The binder covers a surface of helices, loops and a short strand on a bacterial AAA+ ATPase domain-containing protein, where nonpolar side chains lie among polar and charged ones.

Target sequence: MKIENESKSYDKCILKNISLEIDKGIYRVEGENGSGKSTLLQLLAGLETFDSGLKNCVSKDVLYLDTNQLGVIPFTIEENLQLLCDSFQIHLSFEDKEQINTFFDNKIGDNYMTASTGTKFKLGLSLIFAKNWDYIFIDETLSTVDARSIDMIAKRLISMKESSTIIYVSHNLLHQELISKSQRILIEEGRVYEISNK

Starting minibinder, 78 residues: SFIENSAKQVIKIAKRALETGAYVFEDWKNFIRGTRNSAREEKDRKIADEMYDIIDDNIGSNEAVYQKLKDLYKERFL

Predicted structure:
């Protein structure tokens, strides 16, 4: 995708002079809290409109994750996964389902209601294994889970870097390989910069 | 379509909740909101917003939510 000299104003923050060229690969959006990271992700995903009235066009298979918990309580984790997969028209292979069960510490049969908060957040993240997505947007969801879960997600994202566009926001990320494989987008003083990794 | 399949799942959730009496309307709204952000067409996002409003406007009546979701599905997809 290519964005040339766009802007976005909202209640407490202004993003100015947004110019980005984003190809396949992994991109980390960085900036202080309240700098507009979530707004930038929404603009890039075509969920928000730039001040000019332009709406970015993102077609094909898109996964957008935030800190919203996607499960419902009358169901098990496995039943919730099936509800989500049916919504996305995903048929899980045996291998994909076994990988997702491993991601849940072999507990996909557990009731969603009594699952830990961390386990509840893993439901959305588990969809990263369910399909070869064209676009993945992750807004702070990686901050909700433990280091083992981050490692499994990071390995999956890295395996897709040549075929997918992956854009994420995560404060306190400690996964060195994912960081090193991520191109940087910095938000500073209302401006957006692509940072070369050399 | 993505939104038709999502609507089927929301109706399934509502039916299970009506049968068991065990649910939280906030969970249903969260399911719709979370999946909505992955919908690519504006018309589909608008249908998701209608499902969200049905739930929000009928808090306290599982039967009303279930029936209105089924009516929406019939109107939009049948």
């Amino acid at each position: 995708m290519k964005i040339e000299n766009e802007s976005k104003s909202y209640d407490k923050c202004i993003l100015k002079n947004i110019s980005l060229e984003i190809d396949k690969g992994i991109y980390r959006v960085e900036g202080e809290n309240g700098s507009g990271k979530s707004t930038l992700l929404q603009l890039l995903a075509g969920l928000e409109t730039f001040d000019s009235g332009l709406k970015n066009c993102v077609s094909k298979d898109v996964l957008y994750l935030d800190t919203n918990q996607l499960g419902v309580i009358p169901f098990t984790i496995e039943e919730n996964l099936q509800l989500l997969c049916d919504s996305f028209q995903i048929h899980l292979s045996f291998e994909d389902k076994e990988q997702i069960n491993t991601f849940f510490d072999n507990k996909i049969g557990d009731n969603y209601m009594t699952a830990s908060t961390g386990t509840k957040f893993k439901l959305g993240l588990s969809l990263i294994f369910a399909k070869n997505w064209d676009y993945i947007f992750i807004d702070e969801t990686l901050s909700t889970v433990d280091a083992r879960s981050i490692d499994m997600i990071a390995k999956r994202l890295i395996s897709m870097k040549e075929s997918s566009t992956i854009i994420y926001v995560s404060h306190n990320l400690l996964h060195q390989e994912l960081i090193s494989k991520s191109q940087r987008i910095l938000i500073e003083e209302g401006r957006v910069y692509e940072i070369s990794n050399k | 379509s993505f939104i038709e399949n999502s609507a089927k799942q929301v109706i399934k959730i509502a039916k299970r909740a009506l049968e068991t009496g065990a649910y939280v309307f906030e969970d249903w709204k969260n399911f719709i909101r979370g999946t909505r952000n992955s919908a690519r067409e504006e018309k589909d996002r608008k249908i998701a917003d209608e499902m969200y409003d049905i739930i929000d406007d009928n808090i306290g009546s599982n039967e009303a939510v279930y029936q209105k979701l089924k009516d929406l599905y019939k109107e939009r997809f049948l």

All structures and outcomes here are computed rather than measured, with each effect judged by comparing predicted interfaces. Every design is made from the baseline, the best binder so far, and compared with it.

The first design takes binder Ile13 to Trp. In helix 1, the isoleucine rests against target Val72, Phe75 and Leu83. Under this replacement, predicted affinity goes down. Tryptophan keeps Phe75 and Leu83 but loses Val72, and binder Arg16 leaves target Pro74. The ring is probably too bulky for this patch, and Ile13 stays.

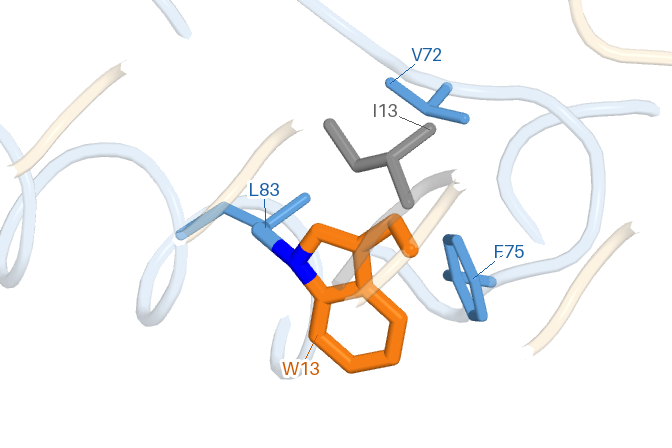
Ile13 to Trp beside target Val72, Phe75 and Leu83, with the old side chain gray, the new one orange and target residues blue. Throughout, dashed lines are the polar contacts of just the one model drawn; only those that persist from model to model count as bonds in the text.

Next come binder Asn30 to Tyr and Arg40 to His. Asn30, in helix 2, touches target Asn68 and hydrogen-bonds to it through its own backbone; loop residue Arg40 touches target Ser59. This variant is dropped: it is predicted to bind worse. His40 makes backbone hydrogen bonds with target Val58 and Ser59, but Tyr30 only grazes Asn68, which also loses its bond to binder Arg33. Loosening that polar site may be the cost, though neither replacement is isolated.

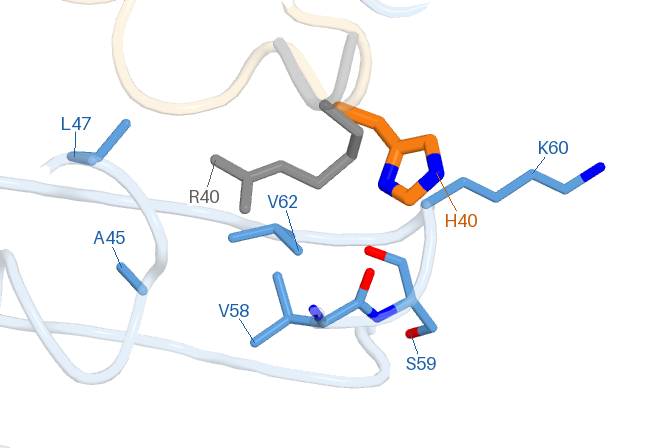
Arg40 to His near target Val58, Ser59 and Lys60.

Binder Arg16 to Ser is paired with Arg40 to Ile. Arg16, in helix 1, lies against target Pro74 and Phe75, and Arg40 against Ser59. As a result of the pair, computed affinity decreases, so both arginines stay. Ile40 meets target Ser59, Lys60 and Val62, but Ser16 hardly reaches Phe75, and binder Asn30 and Arg33 release target Asn68. Serine may be too short, although either replacement could be responsible.

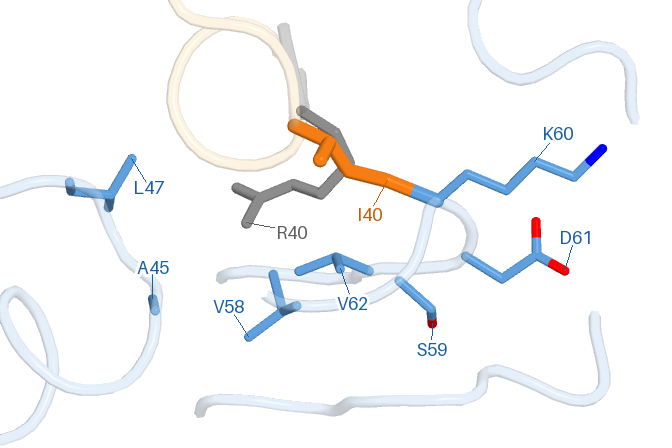
Arg40 to Ile near target Ser59, Lys60 and Val62.

In helix 2, binder Asn37 sits against target Leu47 and Tyr64. Asn37 to Lys strengthens predicted binding and enters the baseline. Lysine keeps both neighbours and adds a salt bridge to target Asp66, while binder Phe31 loses target Leu83. The charge pair may help, or the position may simply suit asparagine poorly.

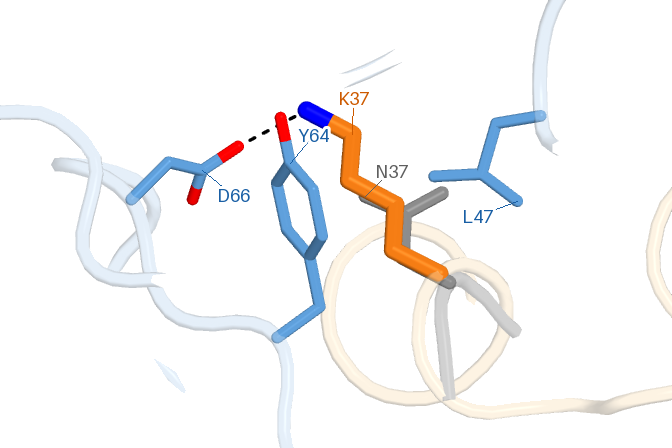
Asn37 to Lys with target Leu47, Tyr64 and Asp66.

The next design combines binder Arg16 to Glu and Phe31 to Ile. Arg16 now touches target Pro74 and Phe75, bonds to the Pro74 backbone and pairs with Glu79; Phe31, in helix 2, contacts target Leu84. In this variant, modelled recognition is far poorer than in the baseline, which stands. Glu16 has no stable contact, and Ile31 only brushes target Leu70 and Leu84. Repulsion from Glu79 and lost aromatic packing are both plausible, and cannot be separated here.

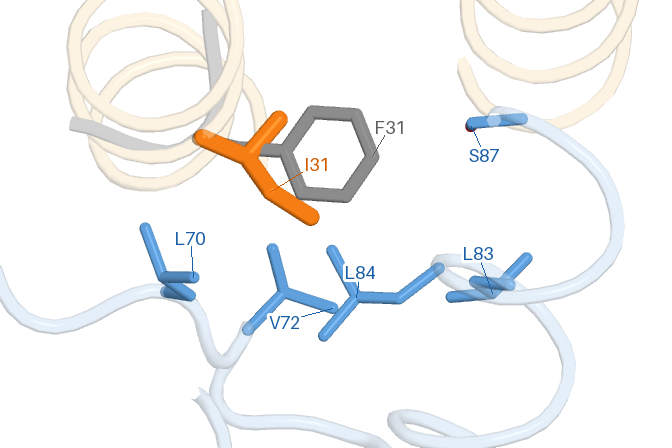
Phe31 to Ile among target Leu70, Val72, Leu83 and Leu84.

Binder Glu42 to Tyr alters a helix 3 residue that forms a salt bridge with target Lys55. The variant is predicted to bind worse and is set aside. Tyrosine scarcely meets Lys55, suggesting that a neutral ring is a poor substitute for the carboxylate.

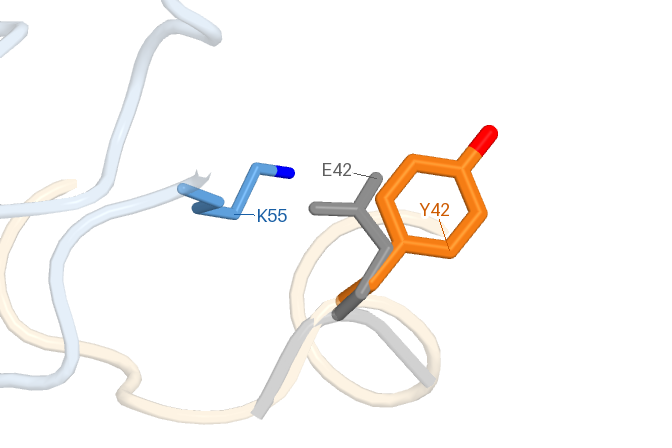
Glu42 to Tyr beside target Lys55.

Binder Ser38 to Asn returns to helix 2, where serine hydrogen-bonds to the backbone of target Tyr64 and touches Phe88. Under this replacement, predicted affinity goes up sharply, and Asn38 joins the baseline. Asparagine preserves both contacts and also packs against Tyr64, while binder Phe31 regains target Leu83. The larger amide probably fills the space better while still satisfying the strand's backbone.

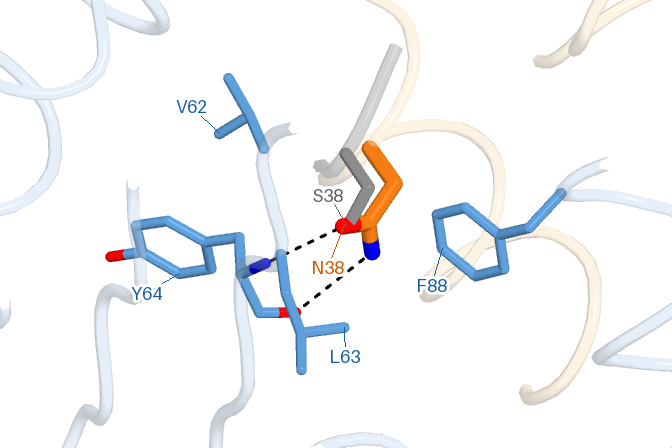
Ser38 to Asn with target Val62, Leu63, Tyr64 and Phe88.

Binder Val24 to Pro comes with Trp28 to Met. Val24, in the loop before helix 2, rests on target Ile73; Trp28, within that helix, skims target Val72. The variant is a keeper: it is predicted to bind better and becomes the baseline. Both positions keep much the same contacts, but binder Ala22 now reaches target Pro74, and binder Phe31 reaches Val72. A stiffer loop or a slimmer side chain could allow closer seating, and neither can take sole credit.

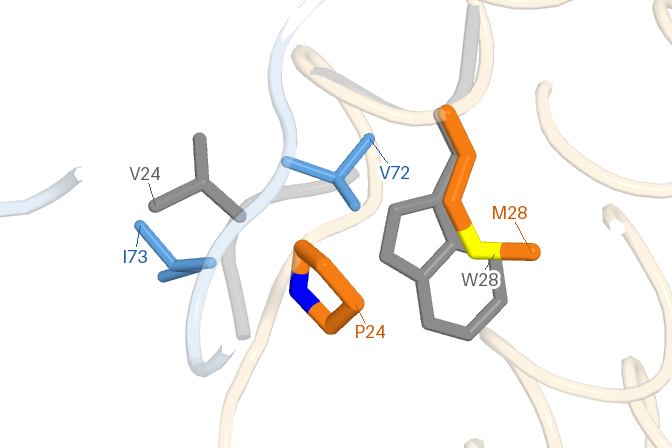
Val24 to Pro and Trp28 to Met by target Val72 and Ile73.

Binder Arg36 to Lys changes a helix 2 residue at the fringe of target Leu47. As a result of the replacement, computed affinity holds, and the baseline is unchanged. Lysine is just as peripheral, which probably explains the tolerance.

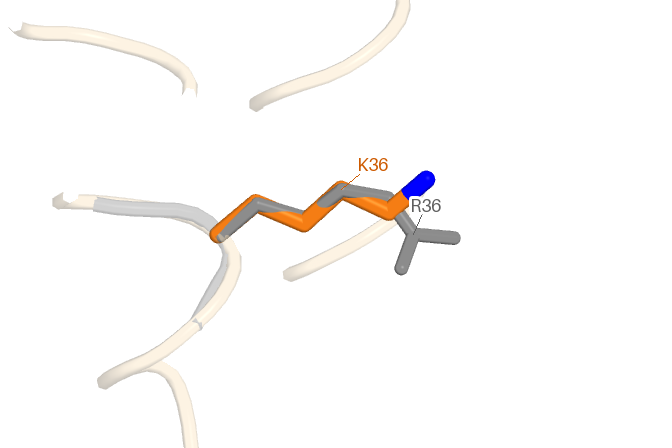
Arg36 to Lys, with no target residue near enough to draw.

Binder Asn5, in helix 1, touches target Ser87 and Gln89; binder Asp27, in helix 2, touches target Val72 and bonds to the Ile73 backbone. Asn5 to Thr with Asp27 to Glu leaves predicted binding as is, and neither is kept. Glu27 loses the backbone bond, while binder Thr5 and Ser6 gain hydrogen bonds to Ser87. The changes may offset each other.

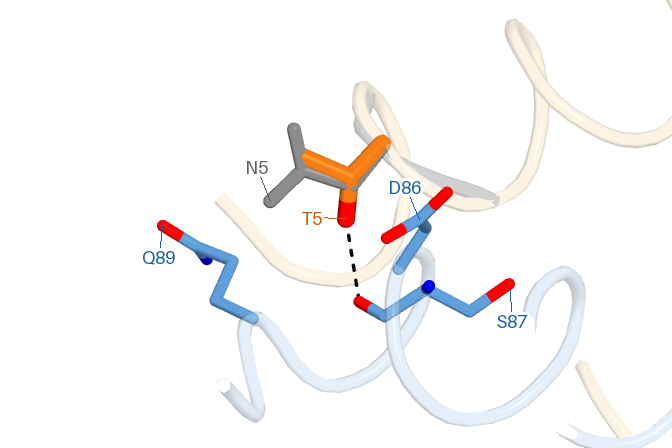
Asn5 to Thr near target Asp86, Ser87 and Gln89.

Binder Arg45 to Gln replaces a helix 3 residue that lies on target Leu47, near the like charge of Lys55. In this variant, modelled recognition is about equal to that of the baseline, so Arg45 stays. Glutamine makes only glancing contact, and binder Glu42 loses its bridge to Lys55. Relief from repulsion may balance those losses.

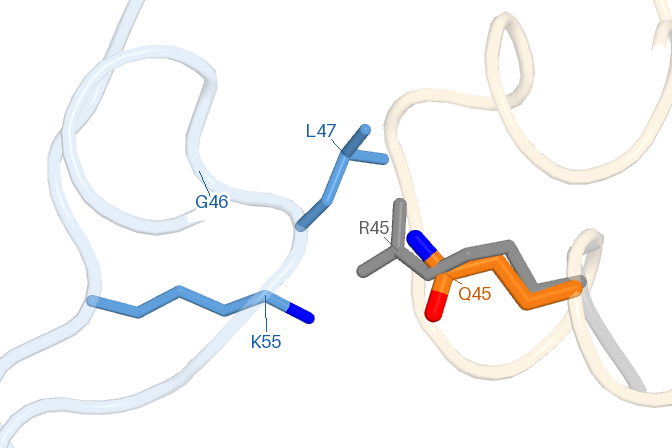
Arg45 to Gln near target Gly46, Leu47 and Lys55.

Binder Asn5 to Glu revisits the contact with target Ser87 and Gln89. The variant is expected to bind about as well and is not adopted. Glutamate keeps both neighbours, suggesting that this site accepts varied polar side chains.

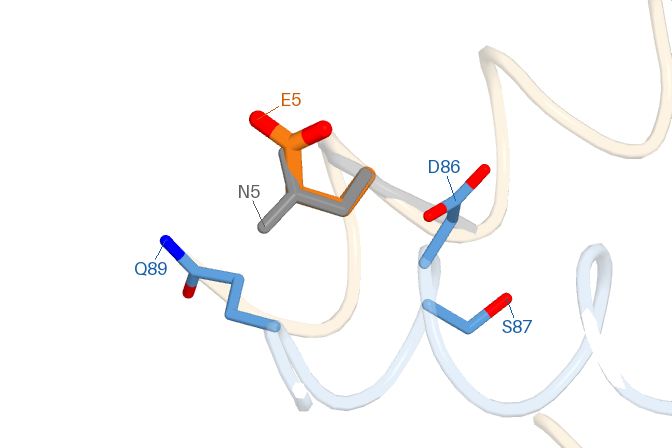
Asn5 to Glu near target Asp86, Ser87 and Gln89.

Binder Lys12 to Arg changes a helix 1 residue resting on target Leu83. Under this replacement, predicted affinity holds steady, and Lys12 remains. Arginine keeps Leu83 and adds a salt bridge to target Asp86, perhaps gaining little because the charges must shed water to pair.

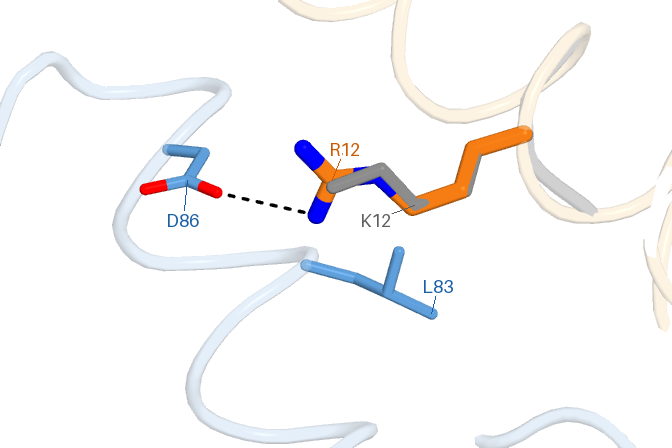
Lys12 to Arg with target Leu83 and Asp86.

Binder Lys37 to Ser shortens the side chain that touches target Leu47 and Tyr64 and pairs with Asp66. The variant shows no predicted gain or loss, and Lys37 stays. Serine retains only Tyr64, while binder Arg33 settles against target Asn68. The salt bridge therefore looks dispensable in this baseline, and the earlier gain may owe something to removing asparagine.

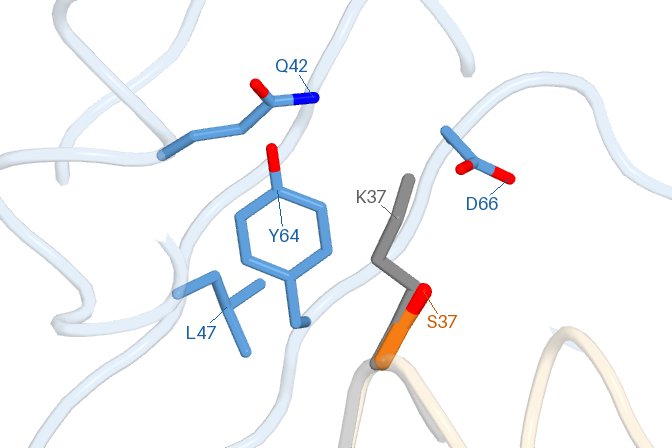
Lys37 to Ser with target Gln42, Leu47, Tyr64 and Asp66.

Binder Tyr23 to Leu alters a loop residue that just brushes target Ile73. As a result of this replacement, expected affinity holds, and Tyr23 is retained. Leucine's contact is equally faint, so the ring probably adds little to the interface.

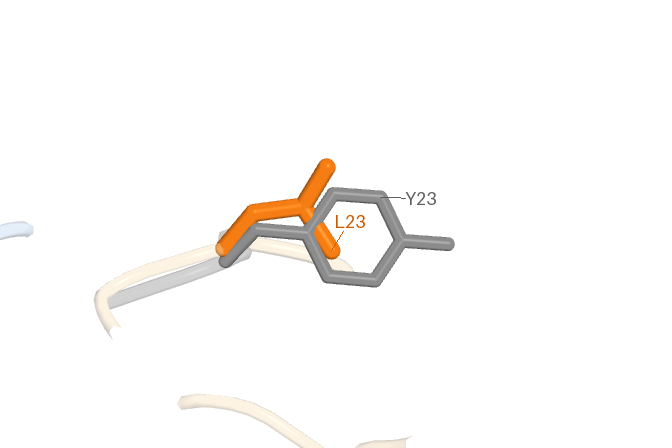
Tyr23 to Leu, with no target residue within drawing range.

Binder Ile55, in helix 3, has no lasting contact with the target. Ile55 to Val leaves computed binding as it is and is not carried forward. Valine also stays clear, the likely reason for the lack of effect.

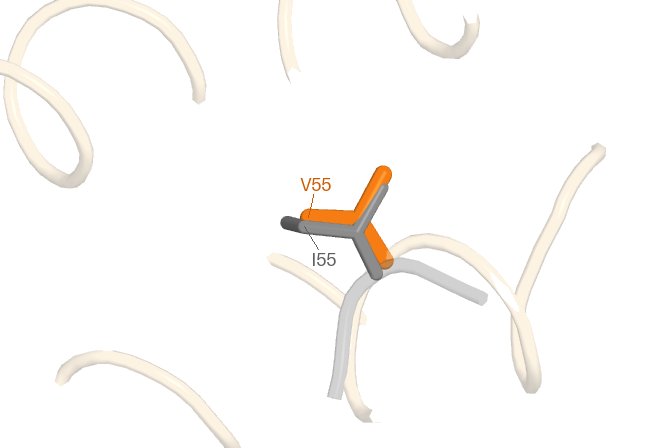
Ile55 to Val, with no target residue close enough to show.

Binder Arg16 to Gln is combined with Asp27 to His. Arg16 covers target Pro74 and Phe75 and pairs with Glu79; Asp27 engages target Val72 and the Ile73 backbone. In this variant, predicted recognition roughly matches the baseline, which stands. Gln16 keeps the packing without the salt bridge, while His27 preserves its contacts and adds packing on Ile73. Reach may matter more than positive charge at position 16, unless histidine is compensating.

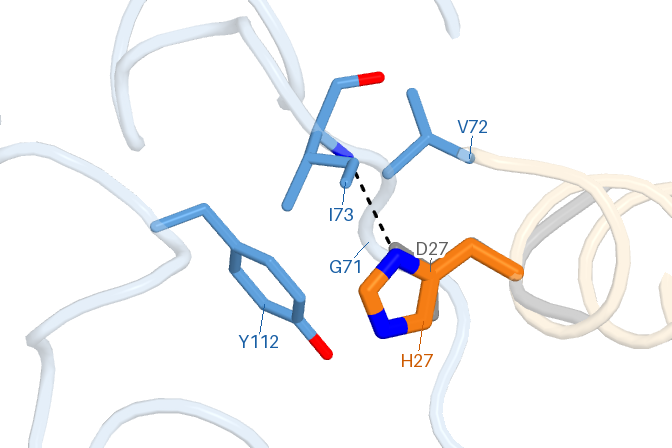
Asp27 to His near target Gly71, Val72, Ile73 and Tyr112.

The best design overall carries Val24 to Pro, Trp28 to Met, Asn37 to Lys and Ser38 to Asn. It is predicted to bind far better than the start, with a confidently modelled interface.

Final sequence: SFIENSAKQVIKIAKRALETGAYPFEDMKNFIRGTRKNAREEKDRKIADEMYDIIDDNIGSNEAVYQKLKDLYKERFL

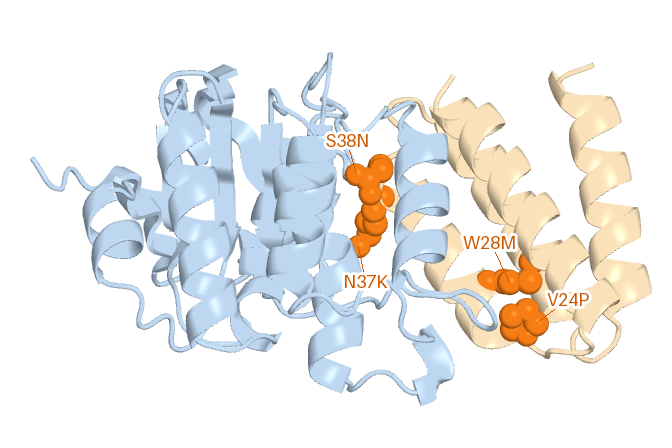
The whole final complex, with the target pale blue, the binder pale orange and side chains that differ from the start as orange spheres.

The predictions favor a close fit over the target's nonpolar stretch from Val72 to Phe75 and the nearby Leu83 and Leu84. The binder supplies it with a medium aliphatic residue at 13, a long side chain at 16, Phe31, and Pro24 together with Met28. At the target's strand, the clearest preference is for binder Asn38, which combines a backbone hydrogen bond with packing on target Tyr64 and Phe88. Lysine or serine serves at binder position 37, and glutamate is favored over tyrosine at 42, opposite target Lys55.

The predictions argue against tryptophan at binder position 13. They also disfavor Glu16 with Ile31, Ser16 with Ile40, and Tyr30 with His40, though only as pairs, so the cautious choice keeps binder Arg16, Asn30, Phe31 and Arg40. Binder positions 5, 12, 23, 27, 36, 45 and 55 tolerate the replacements tried. An extra salt bridge does not reliably raise computed affinity on this surface; the favored designs add packing while preserving the existing hydrogen bonds to the target's backbone.